Engineer: The target is large ribosomal subunit protein uL22 from Coxiella burnetii: MEVAAKLKYARISAQKARLVADQVRGLGAEQAVNLLRFSNKKAAALMKKVLDSAIANAEHNEGADIDELKVSTVMVDEGPSARRFHARARGRANQILKRTCHITVKVSDSQVEND

The starting nanobody, numbered sequentially, is: EVQLVESGGGLVQPGGSLRLSCAASGFTFSLHDSIHWVRRAPGKGEELVARLLLLVDFTYYADSVKGRFTISADISKNTAYLQMNSLRVEDTAVYYCARRDSRALRRRRGGGFLHWGQGTLVTVSS

In silico complex, binder last:
């Protein structure tokens, strides 16, 4: 069994999100929740929202045993970037690029479908 | 003897507030439990009002109560709560607390079945 949750247009770069994704991929659900809970990173807070939703959906919709859930997939896709102009000294405006990404977290139990 | 006992219901005017409690006995709430508040109004079926999964920061609310109701739990007191604000006449119902042990679902023996309380009546009337 595998259940997914997704956050589109997260206001963080895909690069930063992928670093956190690498930390939690393959962990048990409870281990991943705790890792993200105690992290100071913005990407971890965003990732935790997605993970929490995936775990809750797996529990509610599929009746999954939380102790058997693992983070099977974490995908981070680049999203659109927004341009901002920031006033600077000497009257120059700089263009600042605000990156986004799409985060997908899948959790699965240890049961392999073979019947 | 596993029990869930709801309390805190009563008569309240529209716009008022009530806090429902769901005290567990015969077992202890764990991080692997989910807690549900369900209501039955006269002439209507069951409506899932709110759901809380204790392991994570996840709450669900029905659209009809979103922004007005808050589900919570205090594991140290073995009690779950439903804070109901800005009550409306249509919130009149018997409110039930239910518990689901997700570990038990996996093992087939514990049954993944919801364990229900007796219900507490909330009447919103001017």
């Amino acid at each position: 069994m595998e259940v997914a949750a997704k956050l589109k247009y997260a206001r963080i770069s895909a690069q930063k999100a992928r670093l956190v994704a690498d930390q939690v991929r393959g962990l048990g659900a409870e281990q991943a929740v705790n890792l993200l809970r105690f992290s100071n990173k913005k990407a971890a807070a965003l990732m935790k929202k997605v993970l929490d939703s995936a775990i809750a959906n797996a529990e509610h919709n599929e009746g999954a045993d939380i102790d058997e859930l693992k983070v099977s997939t974490v995908m981070v896709d680049e999203g659109p970037s927004a341009r901002r102009f920031h006033a600077r000294a000497r009257g120059r405006a700089n263009q600042i690029l605000k990156r986004t990404c799409h985060i997908t977290v899948k959790v699965s139990d240890s049961q392999v479908e073979n019947d | 003897e596993v029990q869930l006992v709801e309390s805190g219901g009563g008569l309240v005017q529209p716009g008022g507030s009530l806090r429902l409690s769901c005290a567990a006995s015969g077992f202890t709430f764990s991080l692997h439990d989910s807690i549900h508040w369900v209501r039955r109004a006269p002439g209507k079926g069951e409506e899932l009002v709110a759901r809380l999964l204790l392991l994570v920061d996840f709450t669900y609310y029905a659209d009809s109560v979103k922004g007005r109701f808050t589900i919570s739990a205090d594991i140290s007191k073995n009690t779950a709560y439903l804070q109901m604000n800005s009550l409306r006449v249509e919130d009149t119902a018997v409110y039930y607390c239910a518990r689901r042990d997700s570990r038990a679902l996996r093992r087939r023996r514990g049954g993944g079945f919801l364990h229900w309380g007796q219900g507490t009546l909330v009447t919103v009337s001017s």

Analyst: All structures and outcomes here are computed predictions, with nothing measured in a lab.

Engineer: Is the p.Leu55Gly + p.Phe58Tyr + p.Arg100Leu variant worse at binding than its parent, the starting nanobody?

Analyst: Yes, it is predicted to be worse. In the parent's CDR2, Leu55 rests against target Glu30 and Phe58 against target Ala56, while CDR3's Arg100 grazes target Glu59 and His60. Glycine would remove the leucine's packing, but the variant has no reliable pose to confirm this.

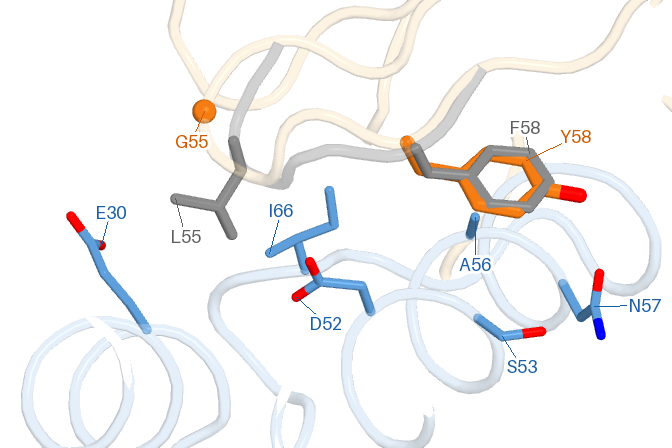
p.Leu55Gly + p.Phe58Tyr on the parent's pose near target Glu30 and Ala56, with old side chains gray, new ones orange and target residues blue. Throughout, dashed lines are the polar contacts of just the one model drawn; a bond that most other predictions lack is treated as absent in the text.

Engineer: Does p.Asp101Pro + p.Ala104Arg + p.Gly112Lys make the association less stable?

Analyst: No, the modelled association becomes more stable, and this becomes the parent. None of these CDR3 positions steadily touches the target before or after, so the effect may be indirect. The pose shifts: binder His32 trades a hydrogen bond with target Asp67 for one with Glu30, and binder His36 gains one with target Glu59.

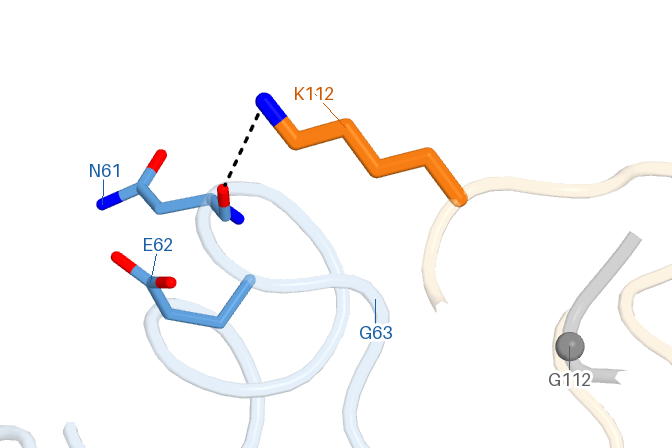
p.Gly112Lys near target Glu62 and Gly63, with the old binder laid onto the new pose.

Engineer: Can you tell me whether p.His32Leu + p.Phe58Lys + p.Leu114Phe damages the interface?

Analyst: Yes, predicted binding suffers. Binder Leu32 lies against target Glu30 but cannot keep histidine's hydrogen bond. Binder Lys58 retains contact with target Ala56, and binder position 114 still has no steady partner. The shifted pose also costs binder Ser34 and His36 contacts with target Glu59, which may outweigh gains elsewhere.

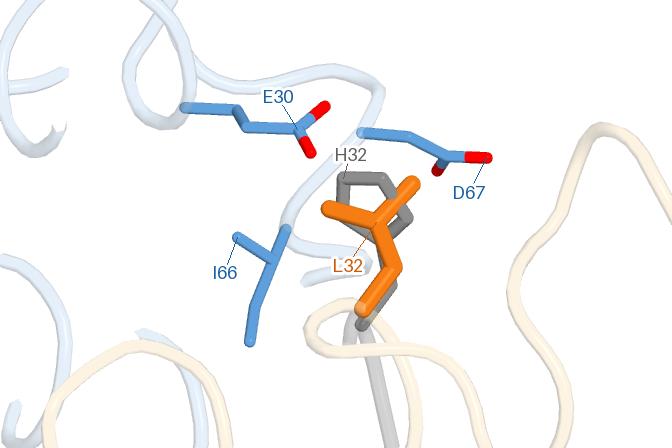
p.His32Leu beside target Glu30, Ile66 and Asp67.

Engineer: Rate p.Leu55Tyr + p.Phe58Ile + p.Arg107Lys: helps, hurts, or neutral?

Analyst: It hurts predicted binding badly. The parent's Leu55 nestles against target Glu30, Val33 and Ile66, and its Phe58 against target Ala56, while its Arg107 has no steady contact. Reshaped side chains may fit those helices poorly, though the variant cannot be placed reliably.

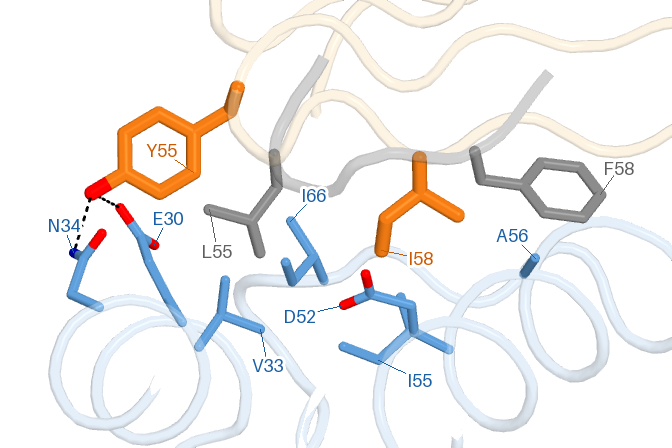
p.Leu55Tyr + p.Phe58Ile with target Glu30, Val33, Ala56 and Ile66.

Engineer: If p.Arg100Ile + p.Arg103Lys + p.Gly111Ala went into the binder, would the complex be more or less stable?

Analyst: Far less stable in the prediction, with no trustworthy pose. The parent's Arg100 and Arg103 form salt bridges with target Glu59 and Glu68, respectively. Isoleucine cannot make the first, and the shorter lysine may struggle with the second.

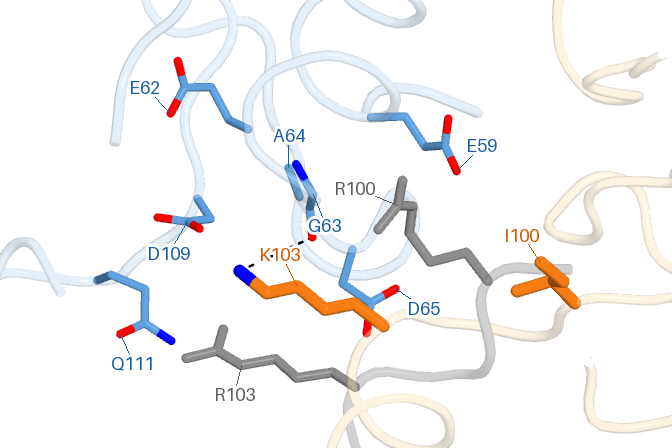
p.Arg100Ile + p.Arg103Lys with target Glu59, Asp65 and Gln111.

Engineer: Indicate whether p.Arg51Lys + p.Leu55Phe + p.Arg106Lys raises, lowers, or preserves binding.

Analyst: It lowers predicted binding. The parent's Arg51 pairs with target Glu59, and its Arg106 hydrogen-bonds to the backbone of target Gly63. Lysine keeps the charge but changes the geometry, and phenylalanine adds bulk where binder Leu55 fits. With the new pose uncertain, any could contribute.

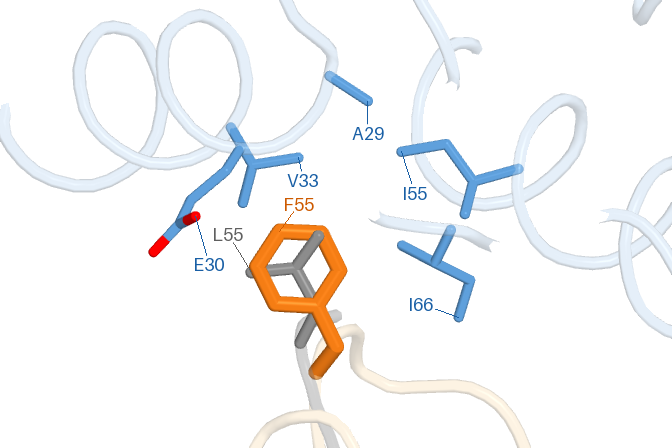
p.Leu55Phe among target Glu30, Val33 and Ile66.

Engineer: Is the p.Arg100Lys + p.Arg106Thr + p.Gly111Ser variant worse at binding than the parent?

Analyst: Yes, it is computed to be worse. Binder Lys100 keeps the salt bridge to target Glu59, but binder Thr106 loses the hydrogen bond to target Gly63, which the new serine only brushes. Binder His36 also loses its bond to target Glu59. Keeping that salt bridge is apparently not enough.

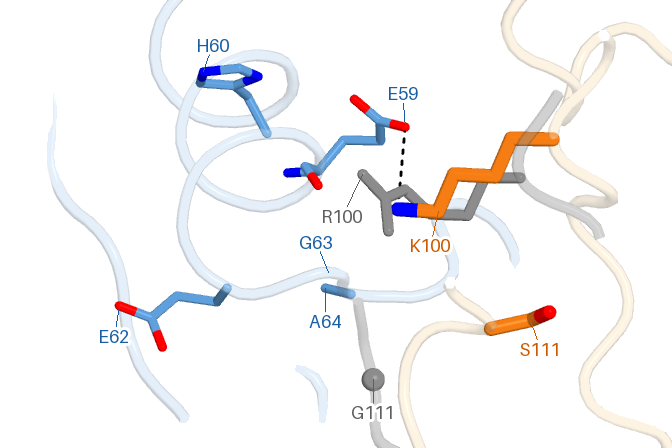
p.Arg100Lys + p.Gly111Ser near target Glu59 and Gly63.

Engineer: Does p.Ser30Thr + p.Arg104Ala + p.Lys112Gly make the association less stable?

Analyst: No, predicted stability is about the same, and the parent stays. None of these positions has a steady contact, though the restored Gly112 skims target Gly63. Two of the second step's mutations are undone, suggesting p.Asp101Pro supplies that gain, although p.Ser30Thr prevents a clean comparison.

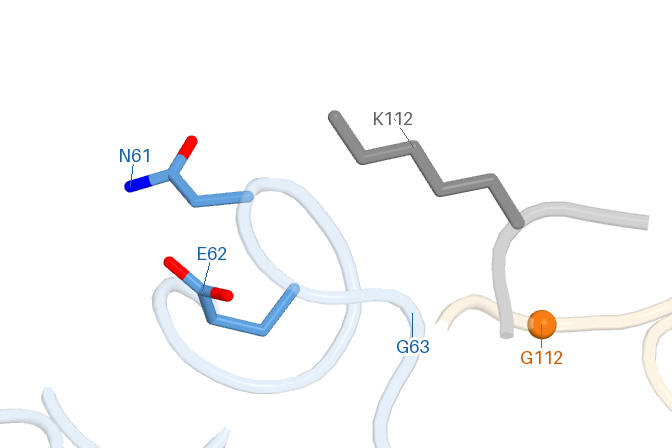
p.Lys112Gly beside target Asn61, Glu62 and Gly63.

Engineer: Would p.Arg51Leu + p.Val56Arg + p.Arg100Tyr damage the interface?

Analyst: Yes, binding is expected to suffer. Both binder arginines that pair with target Glu59 disappear, and a long, charged side chain replaces the valine lying against target Asp52 and Ile55. Either change might matter, but no dependable pose emerges.

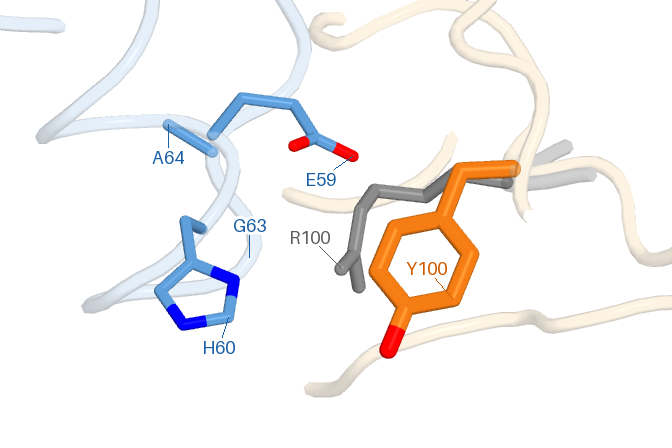
p.Arg100Tyr on the parent's pose, near target Glu59 and His60.

Engineer: Does p.Val56His + p.Asp57Gln + p.Arg103His help, hurt, or make no difference?

Analyst: It hurts greatly in the prediction. The parent's salt bridges from Asp57 to target Lys48 and from Arg103 to target Glu68 are probably lost, and histidine may not fit the valine's place. The variant's own contacts are unresolved.

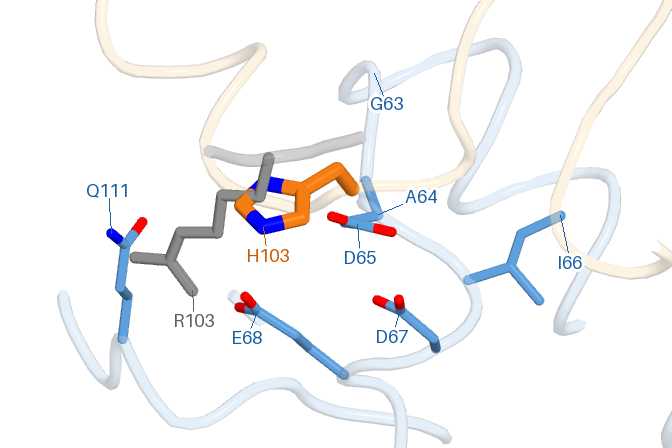
p.Arg103His on the parent's pose, near target Asp65, Glu68 and Gln111.

Engineer: With p.Asp57Glu + p.Arg100Gln + p.Arg107Trp, would the complex be more or less stable?

Analyst: Much less stable, as modelled, and without a convincing pose. Binder position 57 stays acidic and 107 has no steady contact to lose. That makes binder Arg100's lost salt bridge to target Glu59 a plausible cause, though it is not isolated.

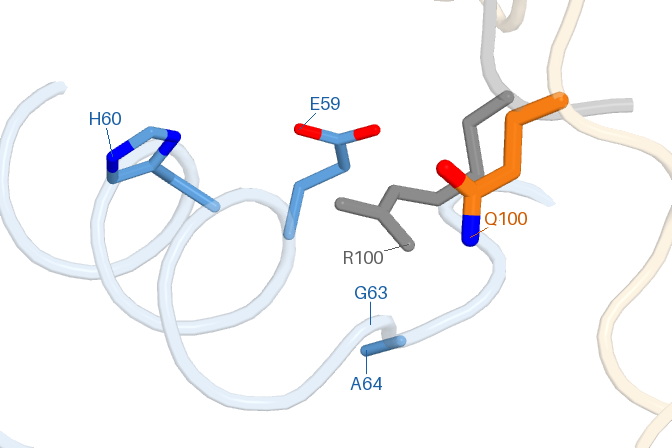
p.Arg100Gln with target Glu59, His60 and Gly63.

Engineer: Does p.Arg51Asn + p.Leu53Phe + p.Gly111Ser raise, lower, or preserve binding?

Analyst: It lowers expected binding. The parent's Leu53 sits among target Ile55, Ala56, Glu59 and Ile66, where a ring may be too bulky, and asparagine cannot form binder Arg51's salt bridge. The variant's placement is too uncertain to check either idea.

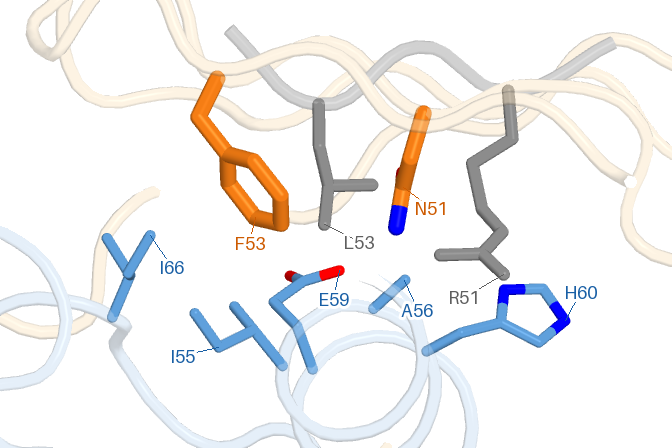
p.Arg51Asn + p.Leu53Phe with target Ile55, Ala56, Glu59 and Ile66.

Engineer: Is the p.Arg51Leu + p.Leu55Asn + p.Asp57Asn variant a worse binder than the parent?

Analyst: No, it is predicted to be far better, and becomes the parent. Binder Leu51 swaps a salt bridge for packing against target Ala56 and Glu59. Binder Asn55 gives up the leucine's contacts, while Asn57 sheds both the bridge to target Lys48 and a like-charge approach to target Asp52. The pose shifts, and binder His36 now lies against target Glu59 and His60, hydrogen-bonding to the latter.

Less repulsion and a better seating may explain the gain. p.Arg51Leu also appears in a losing step that removes binder Arg100, so context seems to matter, and no single mutation earns the credit.

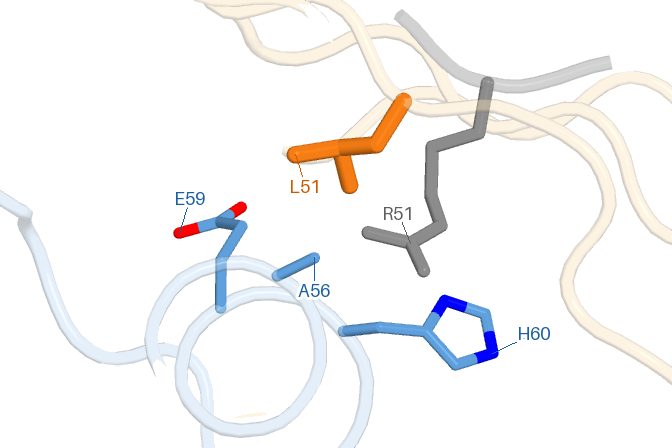
p.Arg51Leu with target Ala56, Glu59 and His60.

Engineer: Does p.Arg100Asn + p.Arg106Tyr + p.Leu114Gln destabilize the association?

Analyst: Yes, the computed association is far less stable, with no settled pose. The parent's Arg100 now bonds to the backbone of target Glu59 and His60 besides making its salt bridge, and its Arg106 engages target Gly63 and Asp65. Neutral replacements probably break this network. Binder Leu114 has only a glancing contact to lose.

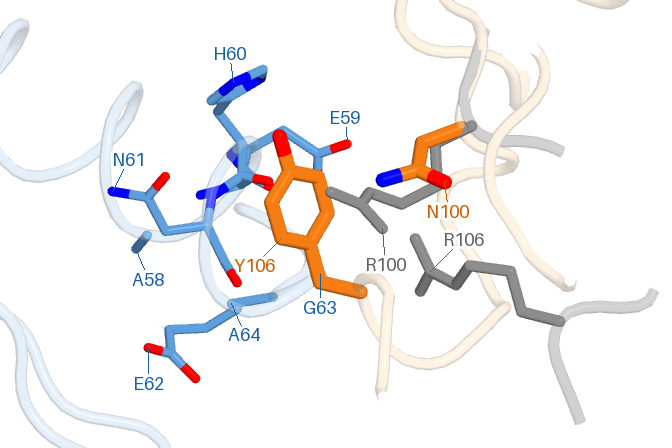
p.Arg100Asn + p.Arg106Tyr on the parent's pose, near target Glu59, His60 and Gly63.

Engineer: Can you say whether p.Ser34Phe + p.Arg106Tyr + p.Gly111Leu damages the interface?

Analyst: Yes, predicted binding suffers severely. Phenylalanine cannot keep binder Ser34's hydrogen bond to target Glu59, tyrosine cannot keep the salt bridge to target Asp65, and leucine may crowd target Gly63. These are inferences, since the variant lacks a credible pose.

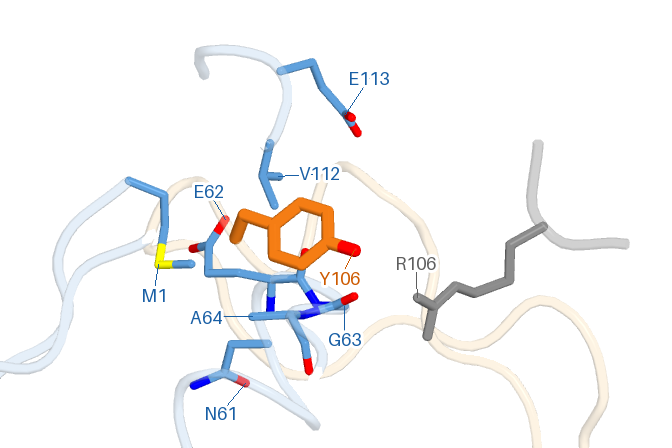
p.Arg106Tyr on the parent's pose, near target Glu62, Gly63 and Ala64.

Engineer: Which design comes out best?

Analyst: The one carrying p.Arg51Leu + p.Leu55Asn + p.Asp57Asn + p.Asp101Pro + p.Ala104Arg + p.Gly112Lys. Its predicted binding is far better than the start's, with moderate confidence in the interface. Its sequence is: EVQLVESGGGLVQPGGSLRLSCAASGFTFSLHDSIHWVRRAPGKGEELVALLLLNVNFTYYADSVKGRFTISADISKNTAYLQMNSLRVEDTAVYYCARRPSRRLRRRRGGKFLHWGQGTLVTVSS

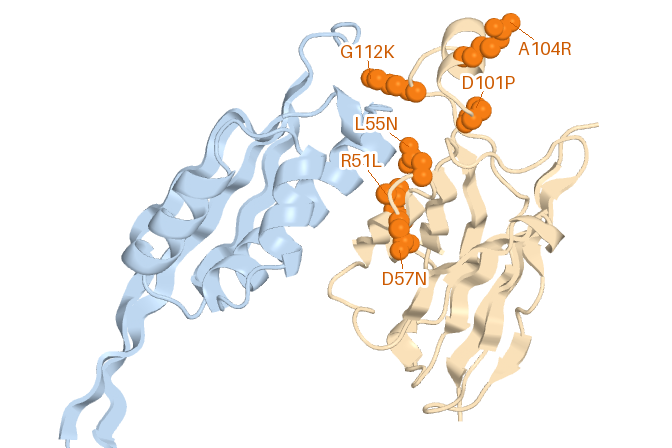
The final complex, with the target pale blue, the binder pale orange and side chains that differ from the start as orange spheres.

Engineer: What does this target want from a binder?

Analyst: The predictions favor a positively charged CDR3 facing the target's acidic stretch. Binder Arg100 pairs with target Glu59, Arg103 with target Asp65 and Glu68, and Arg106 with target Asp65. Arginine seems especially suited at 100 and 106, where it also hydrogen-bonds to backbone. Binder Lys112 adds a bridge to target Glu62.

They also favor small, polar Ser34 and hydrogen-bonding His36 on the binder, against target Glu59 and His60. Binder Leu48, Leu51, Leu53, Val56, Phe58 and Tyr60 supply nonpolar and aromatic packing along the target's helices, while framework Asp63 pairs with target Lys49. Neutral asparagines at binder positions 55 and 57 suit the final pose.

They disfavor replacing binder Arg100, Arg103 or Arg106, even with lysine, putting aromatic rings at 34, 53 or 55, and putting large polar residues at 56. Every step combines mutations, so each of these single-position lessons remains an inference.